A helical minibinder against Integrator complex subunit 1

The surface covered by this binder lies mainly on two helices near the C-terminus of the target, the Integrator complex subunit 1 R4 domain-containing protein of Caenorhabditis. Hydrophobic side chains are exposed there among polar and charged ones, and the binder is a helical protein of 73 residues. The structures and changes in binding described here all come from computation, not experiment.

Target sequence: MTDIDERKTRGGSQQRFLPNDQQAINDPISKLIYEYERAQRFSDRDLLDLIRKVERNNPERVSKAPKFVCQLLTHKSAPIRKSAFATCLLILVHPQSPRQMLLDAYRLALCNSNYQVTQYALSLLPQFVDACPEEANNLIKFGSIARNRLPAPTTNVEMYLSKAFTKAVQ

Starting binder: GSYSKGKLFSRLSDEQLDELFDIAKKYKNDPKKNKLAMEIIEEYRSQDLENISDEEFNRRVKELAERMRRELA

Predicted starting complex, target first:
Amino acid sequence: MTDIDERKTRGGSQQRFLPNDQQAINDPISKLIYEYERAQRFSDRDLLDLIRKVERNNPERVSKAPKFVCQLLTHKSAPIRKSAFATCLLILVHPQSPRQMLLDAYRLALCNSNYQVTQYALSLLPQFVDACPEEANNLIKFGSIARNRLPAPTTNVEMYLSKAFTKAVQ
Amino acid sequence: GSYSKGKLFSRLSDEQLDELFDIAKKYKNDPKKNKLAMEIIEEYRSQDLENISDEEFNRRVKELAERMRRELA
Repeated sequence: MTDIDERKTRGGSQQRFLPNDQQAINDPISKLIYEYERAQRFSDRDLLDLIRKVERNNPERVSKAPKFVCQLLTHKSAPIRKSAFATCLLILVHPQSPRQMLLDAYRLALCNSNYQVTQYALSLLPQFVDACPEEANNLIKFGSIARNRLPAPTTNVEMYLSKAFTKAVQ
Repeated sequence: GSYSKGKLFSRLSDEQLDELFDIAKKYKNDPKKNKLAMEIIEEYRSQDLENISDEEFNRRVKELAERMRRELA
């Protein structure tokens, strides 16, 4: 399959989307996310290390990962955003993922006032359509709106919209 | 090749995009007709659509949709 196969399954494999308090307590990566959310004092370096750890360790099995990722799609730091988007897609391809939560966060990234966030989110439109073809029409409409808000001609947005359309109808 | 050929998709209205989706999705499970649909769309995407009037753009999109309906039917 795709990039998901490059991320090895952790031992003790439990489903990350099961809302079990014992599983959340015993999931060391979700415990780190919980501590981050409570402390709200992680440096950007610590945050980058954490989102990369989530990305590289079967994020579909990390119970707190979806909400954590959603918060980071619009982060000011490009490396953090990029890791968050990659992680978002790794979670989104699984049918039991909280797809509406992830797609809502993606739509907010497309509407972000920082054009670097919007432009990066647009570059991933074909991949989001691949992951959720049932949402393709809405995703392409949001992408077109986002493109029309950008202040200058962007070199590749038509290509991303065209690729997304092709994926949606094939 | 060019990454910003024409401005078909970035210039479509929501209604125009919906219409093209509706036509093309009918043939999602027919590879030959789906390929033909994409080829027809690519012919229009390769045109110079950036510098034409809205009226002329809308006329060409209408022509695209009519051609797809006729040739894929």

At the start, the binder's second and third helices gather around target I140, F165 and V169, while its N-terminal segment lies near target R147 and E158. Each trial alters the binder and is compared with the parent, the best design up to that point.

The first trial, N34R, replaces a third-helix asparagine that hydrogen-bonds to the backbone of target V169. Predicted binding is weaker. The arginine rests against target V169 and Q170 without that bond, and binder K25 gains one to target N137. The long side chain may fit poorly at this edge of the site.

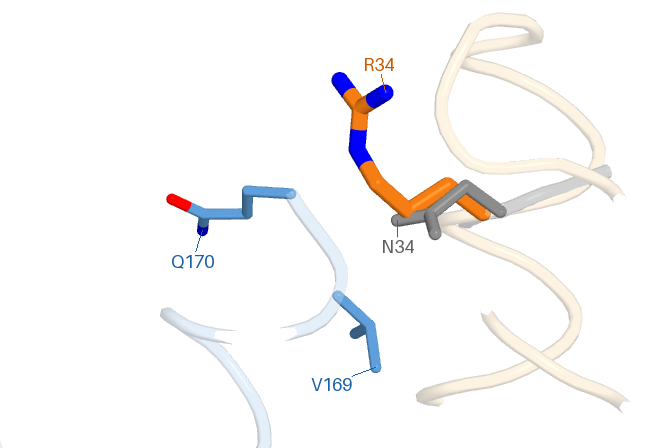
N34R beside target V169 and Q170, with the old side chain gray, the new one orange and target residues blue. Throughout, dashed lines are the polar contacts of just the one model drawn; a bond that most other predictions lack is treated as absent in the text.

Next comes F21R+N34Q. Binder F21, in the second helix, lies against target N137, I140, F165, A168 and V169, while N34 bonds to the V169 backbone. The pair ranks better and becomes the parent. R21 keeps contact with target F165, A168 and V169 and hydrogen-bonds to N137 and the A168 backbone, whereas Q34 only grazes V169. The pose shifts: binder L8 and F9 leave target E158, F9 reaches I140, and G6 and K7 meet S144 and N148. Arginine plausibly suits a partly polar site through its nonpolar stem and hydrogen-bonding tip, but neither substitution can be credited alone.

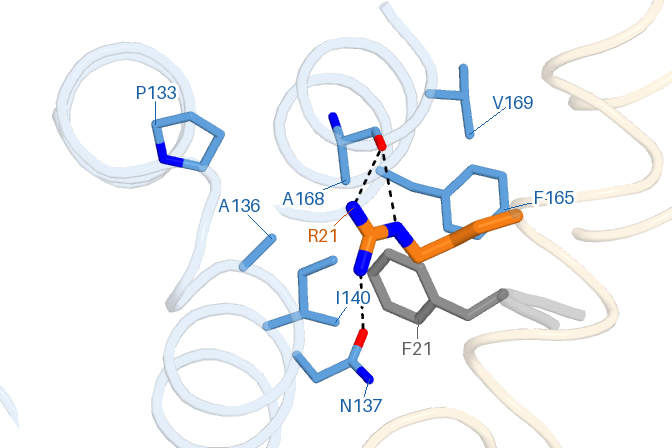
F21R among target residues including N137, I140, F165, A168 and V169.

I41S changes a third-helix isoleucine that sits against target F165. The modelled interaction gets much weaker. Serine makes no lasting target contact, although binder R45 gains a hydrogen bond to target S162. A small polar group probably leaves the aromatic ring poorly covered.

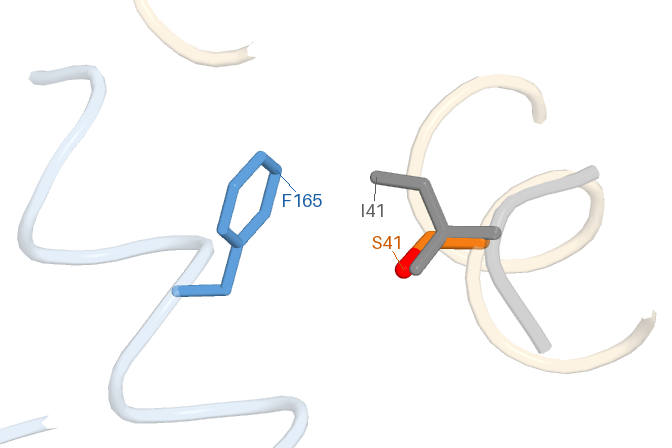
I41S next to target F165.

In the second helix, K25Y replaces a lysine touching target V169. The result is a large predicted loss. Tyrosine still touches V169, so the contacts offer no explanation.

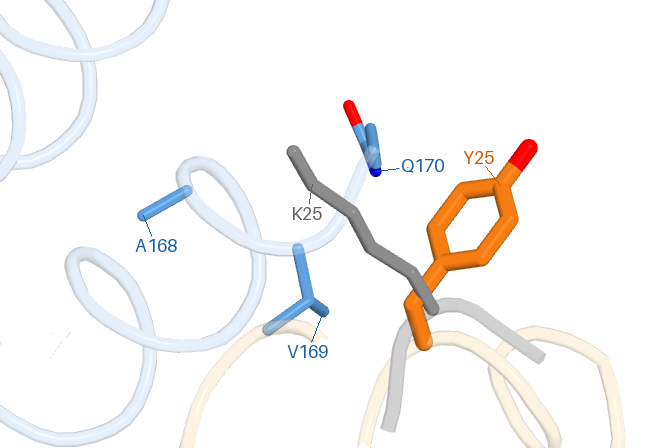
K25Y near target A168, V169 and Q170.

One residue earlier, A24P alters an alanine that meets target F165 and V169. Predicted binding is about the same, and the parent stays. Proline keeps V169, but both it and binder L20 lose F165, while binder S2 gains a backbone hydrogen bond to target R147. Proline usually strains a helix, yet the model tolerates it here.

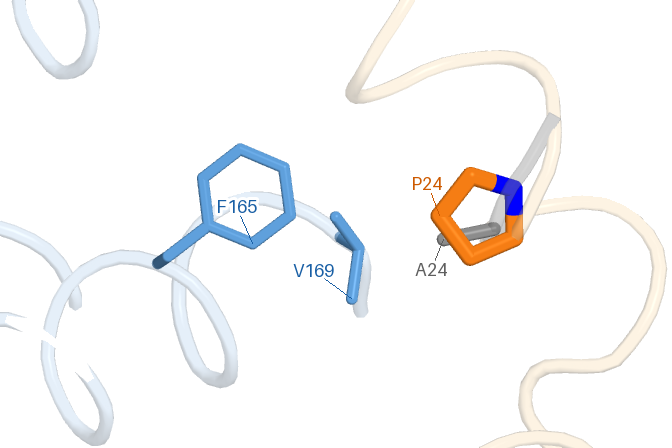
A24P with target F165 and V169.

Y3N falls in the N-terminal loop, where the tyrosine only brushes target R147. The design ranks about level with the parent. Asparagine brushes R147 too, suggesting that this side chain contributes little in the current pose.

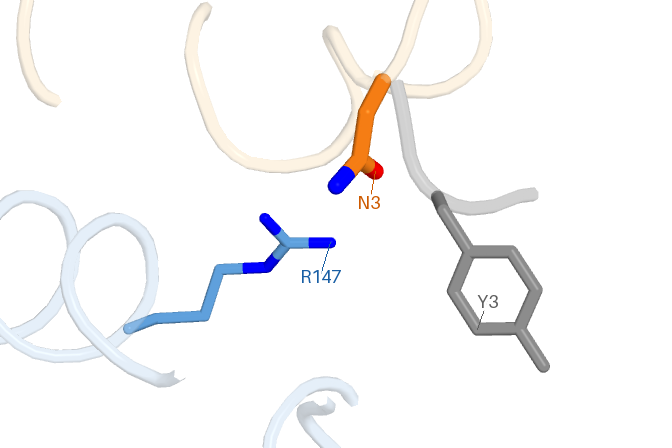
Y3N near target R147, with the old binder superimposed on the new pose.

S10H replaces a first-helix serine that touches target S144 and bonds to it through the backbone. The modelled interaction is essentially unchanged. Histidine hydrogen-bonds to S144 and also reaches target K141 and I145. There appears to be room for a ring, but a wider footprint need not bring a predicted gain.

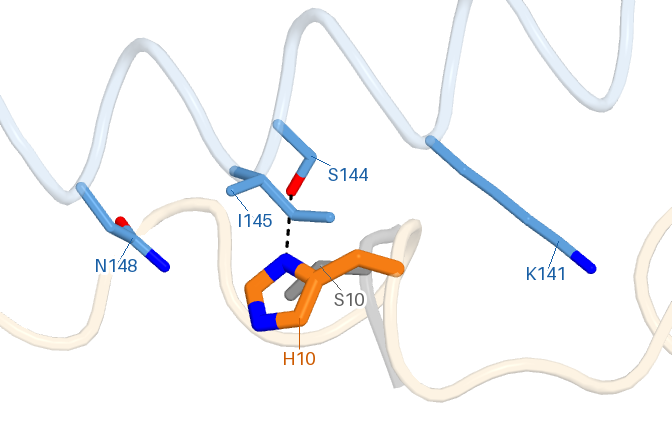
S10H with target K141, S144, I145 and N148.

L20A shortens a second-helix leucine lying against target F165. By the model, this design is far less likely to bind. Alanine still touches F165, and new contacts appear from binder S2, F9 and S10 to target R147, L161 and N148, respectively. These do not account for the loss; the leucine's bulk may be needed to fill the interface or support the binder's own core.

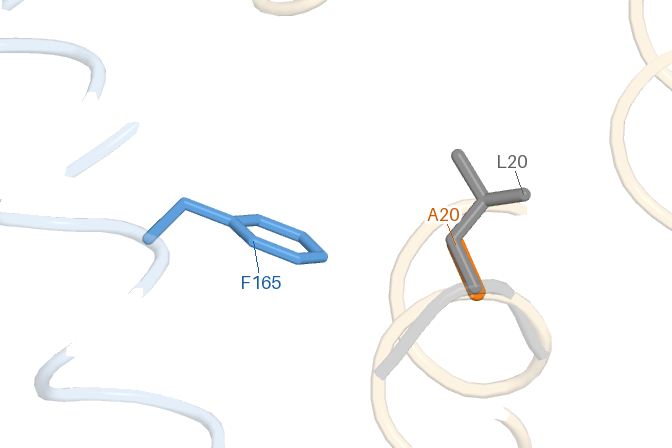
L20A beside target F165.

K25F returns to the lysine on target V169. Predicted binding is much weaker. Phenylalanine makes only glancing contact with target V169 and Q170, and binder M38 loses target S162. Since both aromatic replacements fare badly, the lysine's flexibility or charge may matter.

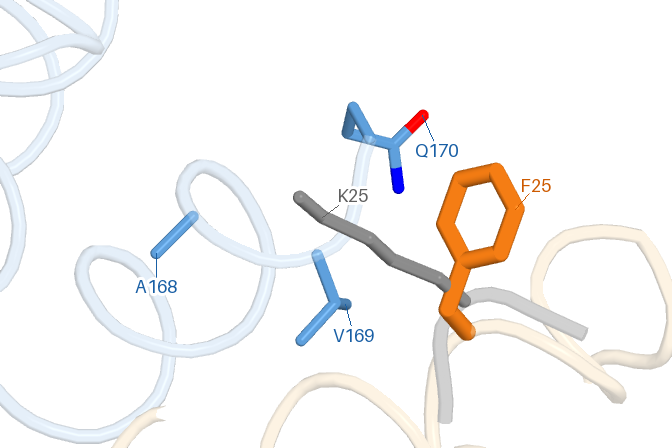
K25F near target A168, V169 and Q170.

L12F lies in the loop between the first two helices, where the leucine's backbone hydrogen-bonds to target K141. It ranks far worse. That bond survives and binder S10 gains target I145, but S10 loses its backbone bond to S144, binder L17 loses target F165, and binder E42 comes near the like-charged target E158. The ring may disturb the binder's internal packing and so displace its neighbours.

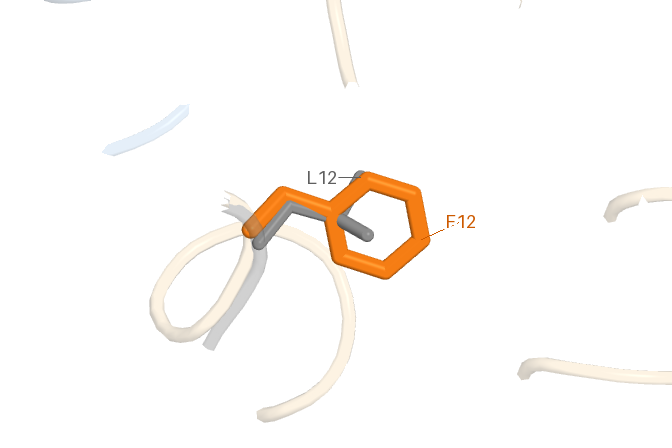
L12F, with no target residue close enough to be drawn.

K5Y changes a first-helix lysine in faint contact with target R147 and N148. The modelled interaction gets stronger, and this design is the new parent. Y5 lies against target E158, L161 and S162 and bonds to E158 through its backbone. Binder G6 and S10 give up their backbone bonds to target S144, S10 bonds to N148, and binder R45 no longer sits near the like-charged target R147. The ring probably helps by covering a patch that the lysine left unused.

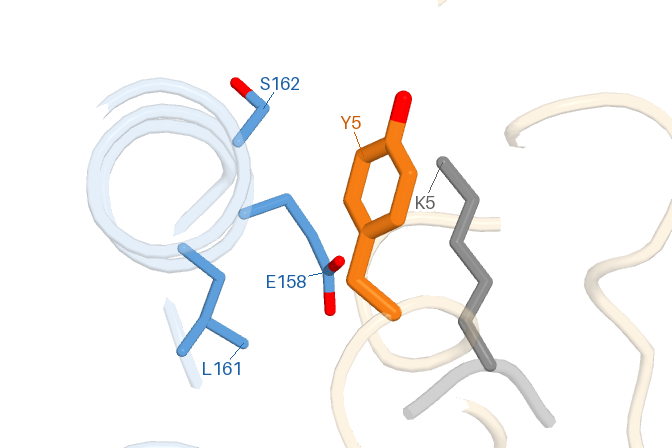
K5Y with target E158, L161 and S162, with the old binder superimposed on the new pose.

D18S replaces a second-helix aspartate that hydrogen-bonds to target N137. There is a predicted gain, and the substitution is carried forward. Serine keeps the bond, and the backbone of binder D14 adds another to N137. A smaller, neutral side chain may let the helix settle more favorably against the asparagine.

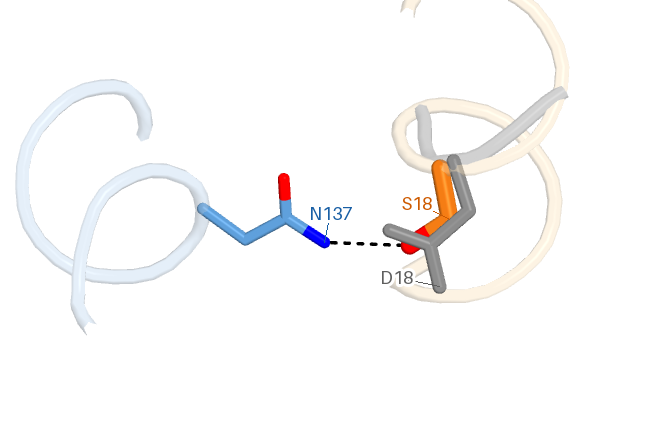
D18S beside target N137.

In the first helix, K7R exchanges a lysine that just reaches target N148. Predicted binding hardly moves, so the parent is kept. Arginine makes fuller contact with N148 and bonds to it through the backbone. Either long basic residue seems acceptable here.

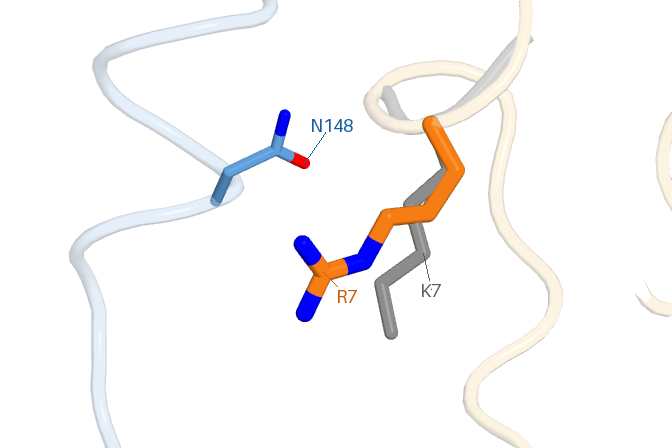
K7R next to target N148.

S4A removes the hydroxyl from a loop serine that hydrogen-bonds to target R147 and E158. The design ranks worse. Alanine loses both bonds and only skims E158. A hydroxyl can both donate and accept hydrogen bonds, which probably suits it to these oppositely charged partners.

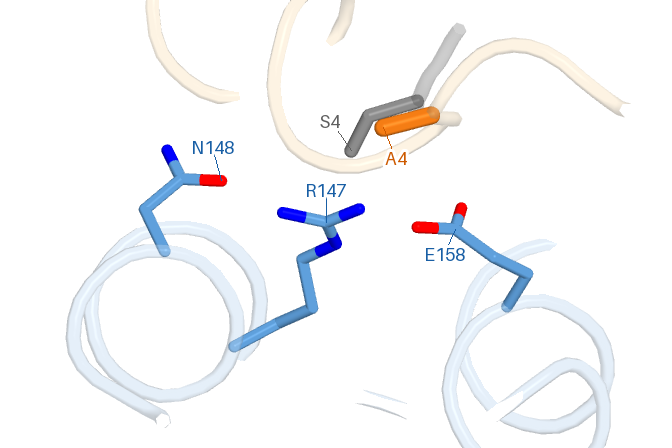
S4A with target R147, N148 and E158.

L12K+L17M changes both the loop leucine whose backbone bonds to target K141 and a second-helix leucine lying against target N137, I140 and F165. The predicted loss is large. The model cannot place this binder with confidence, so no new contacts can be described. A charge at 12 could upset the fold, or methionine could fit the hydrophobic patch less well, but the trial does not separate the two.

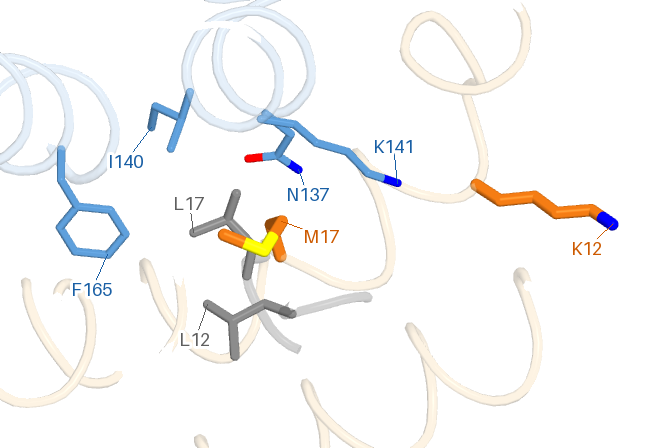
L12K+L17M with target N137, I140, K141 and F165.

F9L replaces the first-helix phenylalanine that contacts target I140 and F165. Binding is predicted to be much weaker. Leucine keeps I140 but loses F165, as does binder L20. The larger ring is probably needed to span the two target residues.

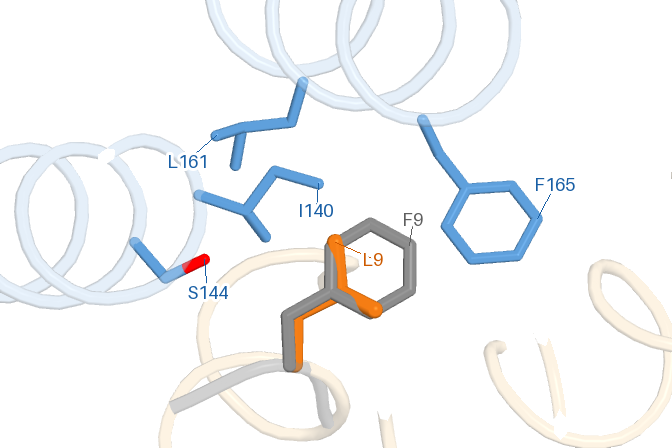
F9L among target I140, S144, L161 and F165.

The best design overall carries K5Y+D18S+F21R+N34Q. It ranks far better than the start, and its interface is predicted with confidence.

Final binder: GSYSYGKLFSRLSDEQLSELRDIAKKYKNDPKKQKLAMEIIEEYRSQDLENISDEEFNRRVKELAERMRRELA

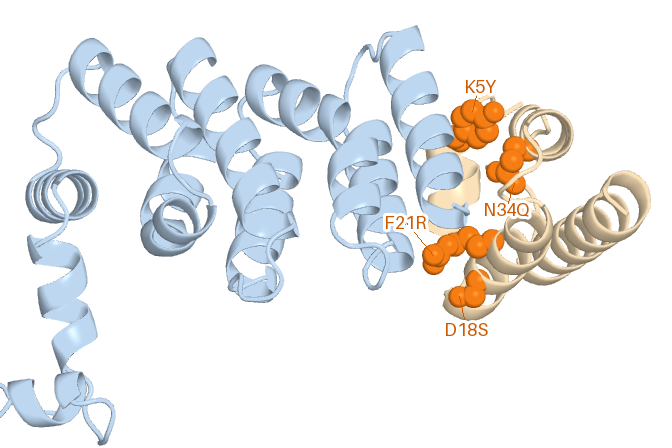
The whole final complex, with the target pale blue, the binder pale orange and the side chains that differ from the start as orange spheres.

On this target, the predictions favor thorough hydrophobic cover of F165 and neighbouring I140, supplied by binder F9, L17, L20, M38 and I41. They favor an aromatic ring at 9 and full-sized aliphatic side chains at 20 and 41. Around that centre, they favor tyrosine at binder position 5 against target E158, L161 and S162, a hydroxyl at 4 for target R147 and E158, and a small neutral hydrogen-bonding residue at 18 for target N137. Arginine at 21 links target N137 and A168, though its predicted benefit is seen only alongside Q34. Binder positions 3, 7, 10 and 24 tolerate the substitutions tried. The changes to avoid, by the model, are smaller side chains at 9, 20 or 41, aromatic rings at 12 or 25, alanine at 4, arginine at 34, and the pair L12K+L17M.